Substitutions in a minibinder against a bacterial DUF1311 domain-containing protein

Target sequence: MVSDSCAEYTKADAELNDVYAQVLREYSADKQFIIKLRQAQRAWLAFTAAHLSALYPDPNPMTYGSVNRTCRCLVMADLTRERTTQLRQWLKGAEEGDVCAGSIKRRA

Starting binder sequence: MPERMTPEEIKREAIREALREVGTDEPSEIIKAILDKHDELFEEHRPGIDASAYWQSVVMIYEEEYQ

Here is the predicted structure of the unmutated complex.
């Protein structure tokens, strides 16, 4: 049980890393976007730590029991998959006429 | 004189250095300190590589092994 949930986090993390690297590569000529994307990713990582702290606010590790590692892995896997979905928008591209596309490349 | 550290070695050293130096228990500040140290070590040992490509994995190691 514990190994399965933290394996899910590890898998989700590997997928996020792969998608993030693809976005950086594909958009490397757009220097302002790359700077802003890195800033957003850094802010997201700091957010996940704060989110876990809000879920489990007692600093005493004994408060939540040994299952807490499993719980944290499940939360992190979900957050990571949500972020990956957001980043995939830059790889999928935007439909022609999408006025909200911003930095997202147009689909051919 | 030391040999160049691998990305895996950089991640763990960054966590150890940040935790040794950080004067807060605020989780978001700890993560920022880890990322700062990680990028410093990457610049030293792996110049030309975008350290941000490894941010997610250094945070995962911290969350799994140092909590």

The site is a helical face of the target. The binder's second helix lies against target Arg42, Leu45, Ala46, Ala49 and Ser53, while its third reaches Tyr9, Thr10, Asp13, Tyr20 and their neighbours. Binder Asp36 and Asp50 form salt bridges with target Arg42 and Arg38, respectively.

All structures and binding outcomes here are computed, not measured. Each mutant is made from and compared with the parent sequence, meaning the best design so far. Substitutions always refer to the binder.

Binder Ile31, in the second helix, rests on target Leu45, Ala46 and Ala49, and Val59, in the third, also meets Leu45. Is it true that p.Ile31Trp with p.Val59Phe would leave predicted binding unaffected?

Result: No, it would drop sharply. The mutant has no reliable bound arrangement. Two aromatic rings may overcrowd the space around target Leu45, though neither is tested alone.

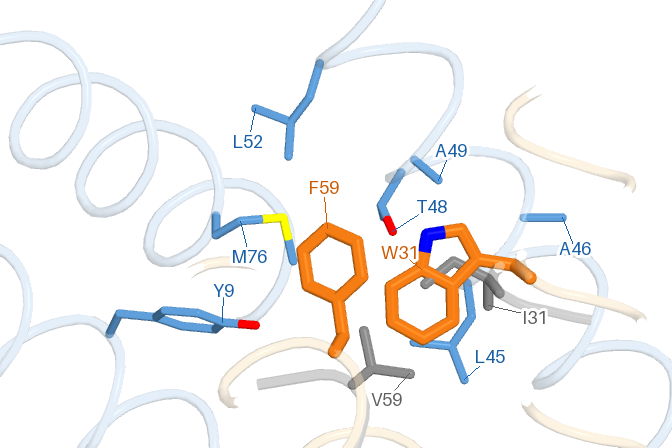
Substitutions p.Ile31Trp and p.Val59Phe near target Leu45, Ala46 and Ala49, with old side chains gray, new ones orange and target residues blue. In every panel, a dashed line is a polar contact in that particular model; some don't hold up in repeat predictions, and the text doesn't count them.

Binder Lys32 shares target Ala46 with its neighbour Ile31. Is the pair p.Ile31Val and p.Lys32Glu predicted to be affinity-enhancing, affinity-reducing or neutral?

Result: Strongly affinity-reducing in the prediction, with the binder's placement uncertain. Valine removes a carbon from a hydrophobic contact and glutamate reverses a charge, so either could be responsible.

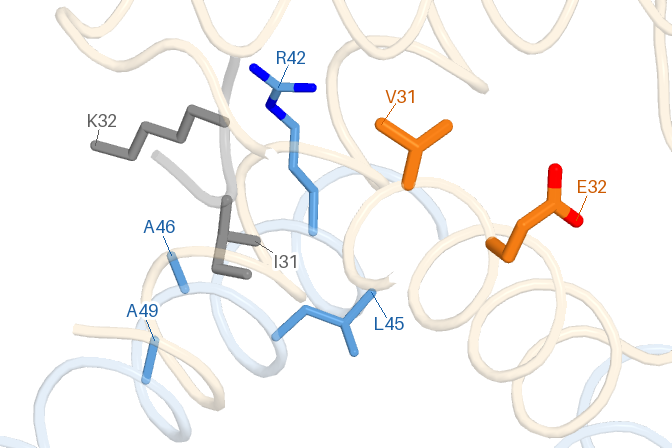
Substitutions p.Ile31Val and p.Lys32Glu overlaid on the parent pose, beside target Arg42, Leu45, Ala46 and Ala49.

If p.Lys32Asn, at that contact with target Ala46, were the only difference from the parent sequence, would predicted binding remain the same?

Result: No, it would decrease greatly, and no convincing complex emerges. Lysine's modest contact hardly explains this. Its length or positive charge may also support the binder's own helix.

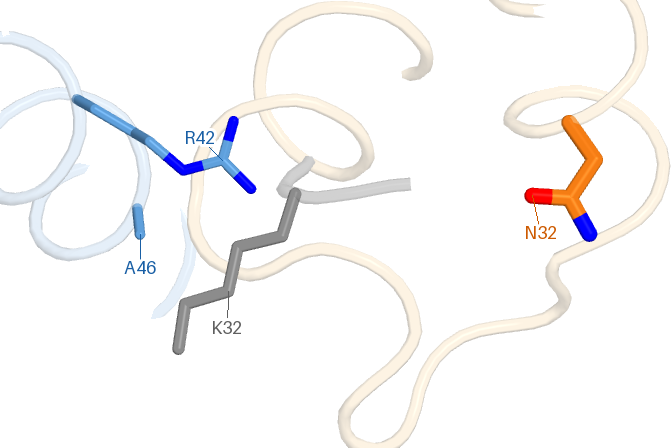
Substitution p.Lys32Asn overlaid on the parent pose, near target Arg42 and Ala46.

Binder Ser28, a helical turn before Lys32, also touches target Ala46. Hypothetically, would p.Ser28Leu with p.Lys32Glu make predicted binding worse or better?

Result: Much worse, again without a dependable pose. Leucine might crowd target Ala46, but losing Lys32 is damaging even alone, so leucine's share is unknown.

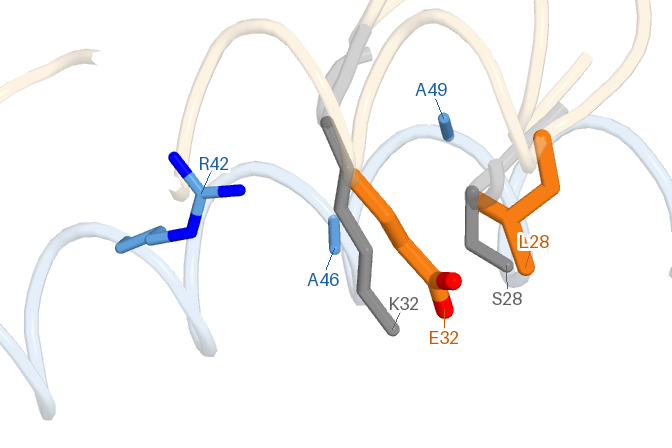
Substitutions p.Ser28Leu and p.Lys32Glu overlaid on the parent pose, near target Arg42, Ala46 and Ala49.

Binder Leu35, in the second helix, lies against target Arg42. Binder Ser52, in the third, touches and hydrogen-bonds to target Tyr20. What does p.Leu35Tyr with p.Ser52Asp do to predicted binding?

Result: It weakens it severely, leaving the docking unresolved. Tyrosine may be too bulky for leucine's place, or aspartate may pay a price for partly burying its charge.

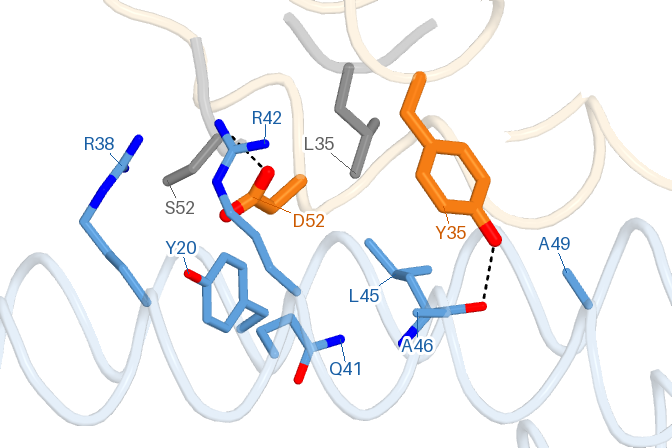
Substitutions p.Leu35Tyr and p.Ser52Asp near target Tyr20, Arg38 and Arg42.

Binder Met60, in the third helix, spans target Tyr9, Thr10 and Asp13. Is it true that p.Met60Ile would leave predicted binding unaffected?

Result: Yes, essentially unaffected. Isoleucine keeps Tyr9 and Asp13 but loses Thr10. New hydrogen bonds from binder Gln56 to target Asp13 and binder Glu63 to target Tyr9 may compensate. The parent sequence keeps Met60.

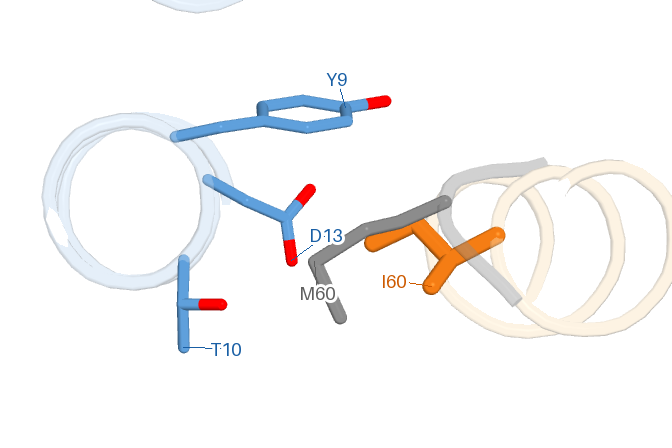
Substitution p.Met60Ile beside target Tyr9, Thr10 and Asp13.

The pair p.Leu35Trp and p.Met60Gln replaces both the leucine on target Arg42 and the methionine across target Tyr9, Thr10 and Asp13. Is its predicted effect affinity-enhancing, affinity-reducing or neutral?

Result: Strongly affinity-reducing, with no trustworthy model of the complex. An oversized ring at position 35 is a plausible cause, although glutamine's effect cannot be separated out.

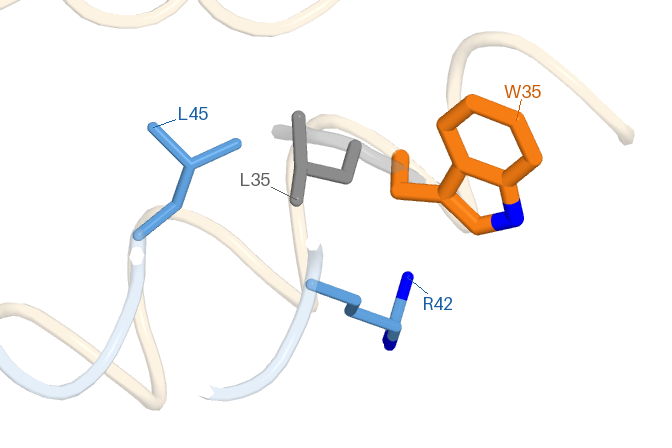
Substitution p.Leu35Trp overlaid on the parent pose, near target Arg42 and Leu45.

If p.Leu35Lys alone altered the contact with target Arg42, would predicted binding remain the same?

Result: No, it would fall steeply, and the binder finds no clear position. Leucine can pack against the carbon chain of arginine, whereas lysine probably brings like charges together. Along with the aromatic mutants, this suggests that position 35 needs a medium-sized hydrophobic residue.

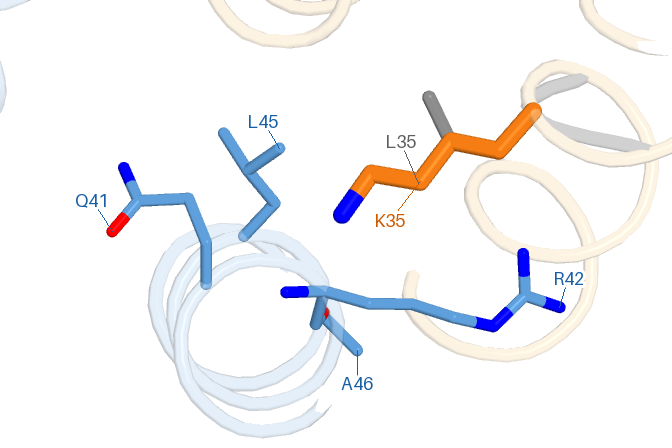
Substitution p.Leu35Lys overlaid on the parent pose, near target Gln41, Arg42 and Leu45.

Hypothetically, would p.Met60Arg, facing target Tyr9, Thr10 and Asp13, make predicted binding worse or better?

Result: Much better. Arginine keeps methionine's packing partners and adds a salt bridge to Asp13, while binder Glu64 now settles against target Tyr9. The likely advantage is a long chain that covers the patch and ends in a complementary charge. Arg60 joins the parent sequence.

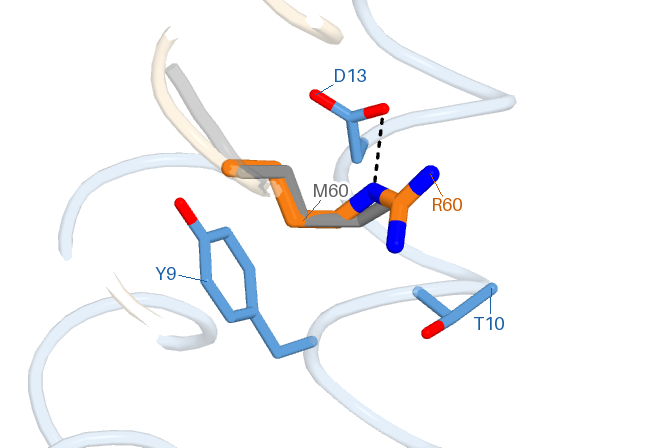
Substitution p.Met60Arg beside target Tyr9, Thr10 and Asp13.

What does p.Arg60Asn with p.Glu64Ser do to predicted binding, given that Arg60 bridges to target Asp13 and both old residues touch target Tyr9?

Result: It weakens it greatly. Asn60 touches Tyr9 and hydrogen-bonds to it and Asp13, but the salt bridge and Thr10 contact disappear. Ser64 makes no lasting contact. Binder Gln56 gains a hydrogen bond to target Asp13 and leaves target Gln41. The new bonds apparently cannot repay the lost reach and charge.

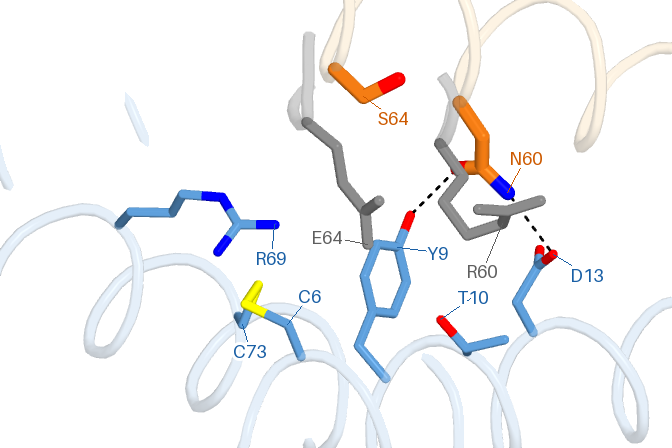
Substitutions p.Arg60Asn and p.Glu64Ser near target Tyr9, Thr10 and Asp13.

Is it true that p.Arg60Met with p.Glu64Met, replacing the same Asp13 bridge and Tyr9 contacts, would leave predicted binding unaffected?

Result: Yes, essentially unaffected. Met60 covers target Tyr9, Thr10 and Asp13 without a salt bridge. Met64 packs against Tyr9, and its backbone hydrogen-bonds to target Arg69. Since this mutant differs from the starting binder only at position 64, Met64 seems to offset the missing arginine. The parent sequence is unchanged.

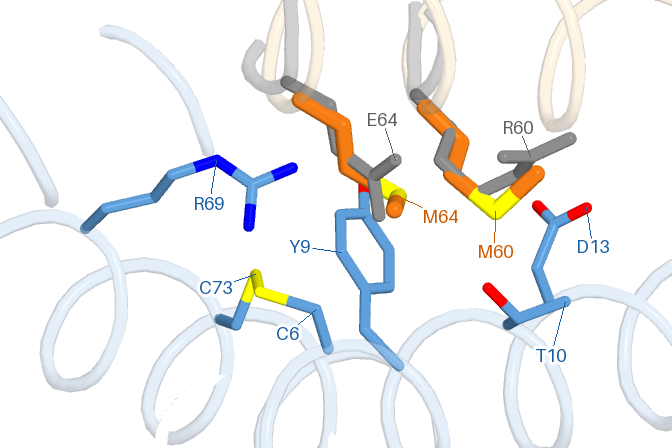
Substitutions p.Arg60Met and p.Glu64Met near target Tyr9, Asp13 and Arg69.

Binder Pro27, early in the second helix, touches target Ala49 and Ser53, while Arg60 covers target Tyr9, Thr10 and Asp13. Is p.Pro27Gln with p.Arg60Val predicted to be affinity-enhancing, affinity-reducing or neutral?

Result: Strongly affinity-reducing in the prediction. Gln27 keeps only Ala49, and Val60 only Tyr9. Binder Ile31 loses target Ala46 and Ala49, and binder Gln56 loses target Gln41. Binder Glu63 gains a hydrogen bond to Tyr9, but both helices appear to sit less snugly, and either substitution could contribute.

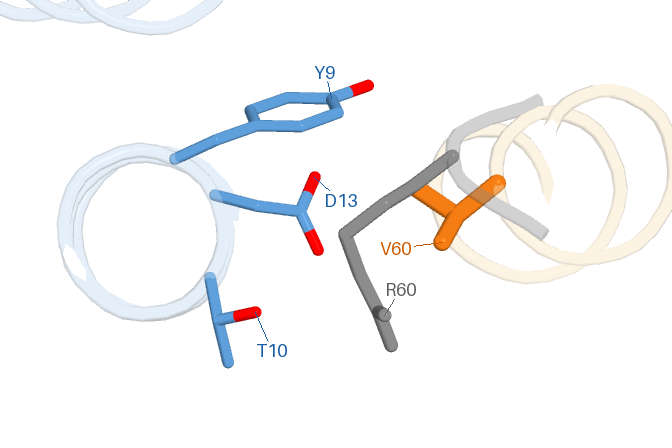
Substitution p.Arg60Val beside target Tyr9, Thr10 and Asp13.

If p.Arg60Ile and p.Glu64Met were the only differences, replacing the bridge to target Asp13 and the contacts on target Tyr9, would predicted binding remain the same?

Result: No, it would decrease. Ile60 touches Tyr9, Thr10 and Asp13 but cannot form a salt bridge. Met64 makes its backbone bond to target Arg69 yet misses Tyr9. Binder Ile31 also loses target Ala49, and binder Gln56 target Gln41. Isoleucine matches methionine alongside Glu64 but falls short alongside Met64, so its fit probably depends on its neighbour.

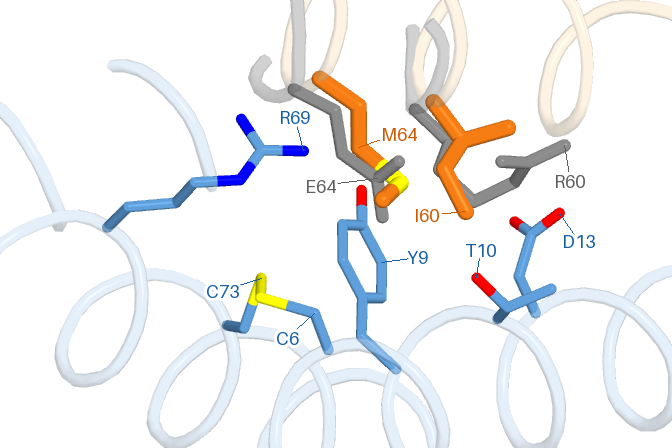
Substitutions p.Arg60Ile and p.Glu64Met near target Tyr9, Asp13 and Arg69.

Binder Glu63, in the third helix, only grazes target Tyr9, Ala49 and Leu52, whereas Leu35 rests on target Arg42. Hypothetically, would p.Leu35Tyr with p.Glu63Lys make predicted binding worse or better?

Result: Much worse, with no credible bound pose. Every mutant lacking Leu35 behaves this way, which casts suspicion on the tyrosine and says little about Lys63.

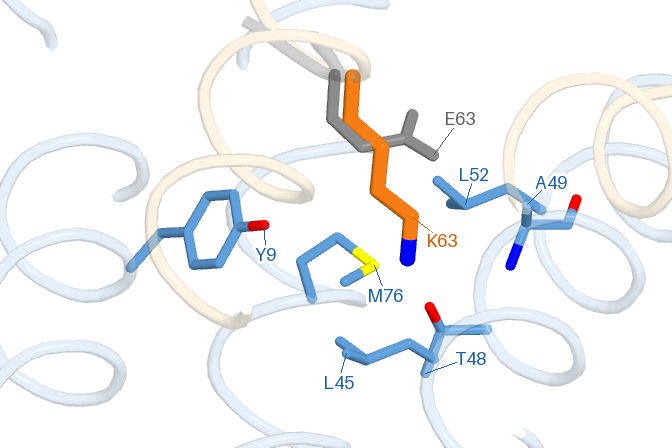
Substitution p.Glu63Lys overlaid on the parent pose, near target Tyr9, Ala49 and Leu52.

In the parent sequence's third helix, Gln56 touches target Leu16 and Gln41, and Glu64 touches target Tyr9. What does p.Gln56Ser with p.Glu64Gln do to predicted binding?

Result: It strengthens it. Ser56 hydrogen-bonds to target Asp13 and Asn17. Gln64 stays on Tyr9 and hydrogen-bonds to target Thr10 and the backbone of Cys6. Binder Lys32 leaves target Ala46, so that contact appears dispensable. Both new side chains can donate hydrogen bonds, which probably suits this polar patch, though neither earns sole credit. Both join Arg60 in the parent sequence.

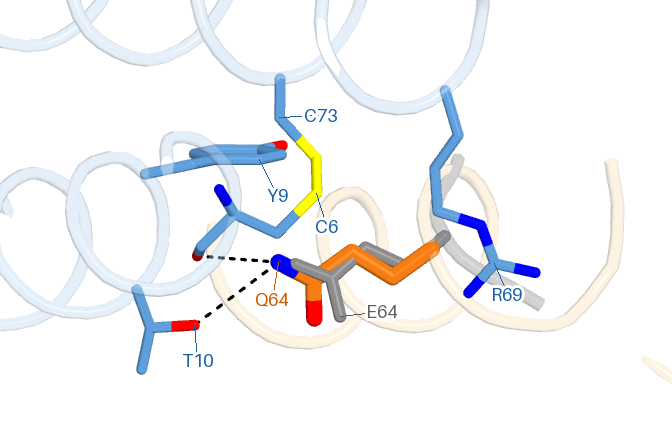
Substitution p.Glu64Gln near target Cys6, Tyr9 and Thr10.

Is it true that p.Ser28Ala, at the serine touching target Ala46, would leave predicted binding unaffected?

Result: Yes, essentially unaffected. Alanine only brushes Ala46, suggesting that serine's hydroxyl contributes little. The parent sequence keeps Ser28.

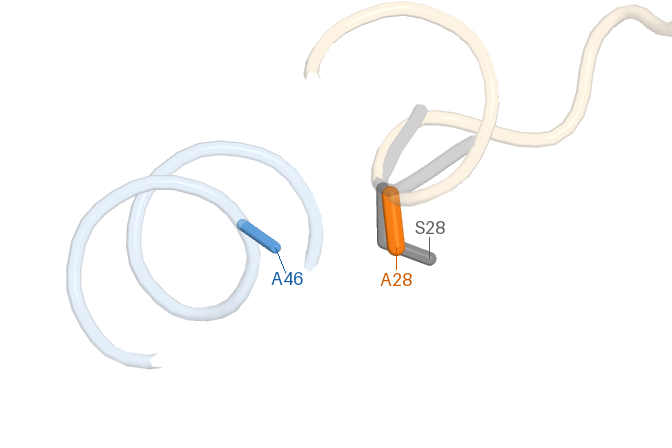
Substitution p.Ser28Ala beside target Ala46.

Binder Gln64 packs on target Tyr9 and hydrogen-bonds to target Cys6 and Thr10. Is p.Gln64Arg predicted to be affinity-enhancing, affinity-reducing or neutral?

Result: Affinity-reducing in the prediction. Arginine keeps Tyr9 but loses both hydrogen bonds. Added packing by binder Lys32 on target Arg42 and Ala46, and by binder Trp55 on target Leu45, does not make up the difference. Glutamine's shorter amide probably fits these partners better, and it stays.

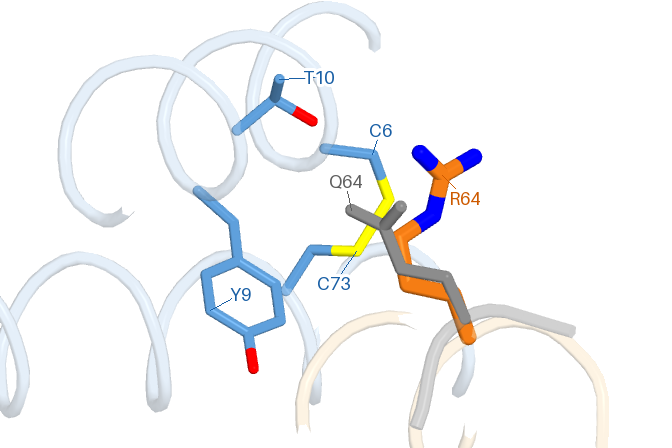
Substitution p.Gln64Arg near target Cys6, Tyr9 and Thr10.

The best design overall carries p.Gln56Ser, p.Met60Arg and p.Glu64Gln. It is predicted to bind far better than the starting binder, and its interface is modelled with confidence.

Final binder sequence: MPERMTPEEIKREAIREALREVGTDEPSEIIKAILDKHDELFEEHRPGIDASAYWSSVVRIYEQEYQ

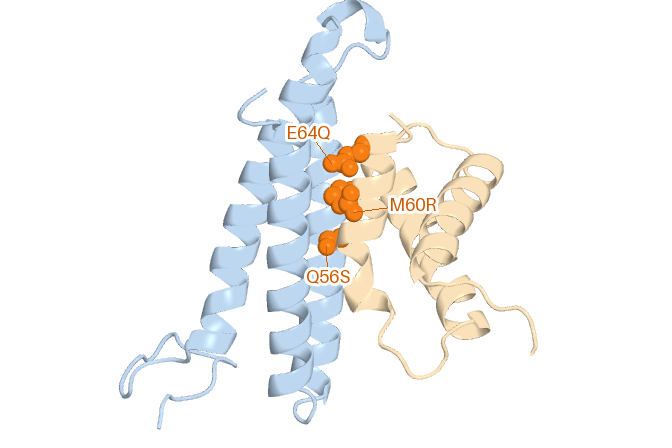
The final complex, with the target pale blue, the binder pale orange and the substituted side chains as orange spheres.

The predictions favor a closely fitted hydrophobic centre, with binder Ile31 and Val59 on target Leu45, Leu35 on target Arg42, and Pro27 on target Ala49 and Ser53. Position 28 accepts serine or alanine, and Lys32 is worth keeping despite its unclear role. Binder Ser52 bonds to target Tyr20, though it is never changed alone. Binder Trp55, against target Arg38, Gln41 and Arg42, and the salt bridges from Asp36 and Asp50 persist but are untested.

On the target's polar patch, the predictions favor a long, positive side chain at binder position 60 for Asp13, together with serine at 56 for Asp13 and Asn17 and glutamine at 64 for Cys6, Tyr9 and Thr10. Methionine at both 60 and 64 is a partial alternative. They disfavor lysine at 35, asparagine at 32 and arginine at 64. On the weaker evidence of paired substitutions, they also advise against aromatic bulk at 31, 35 and 59, glutamate at 32, and short side chains at 60 and 64.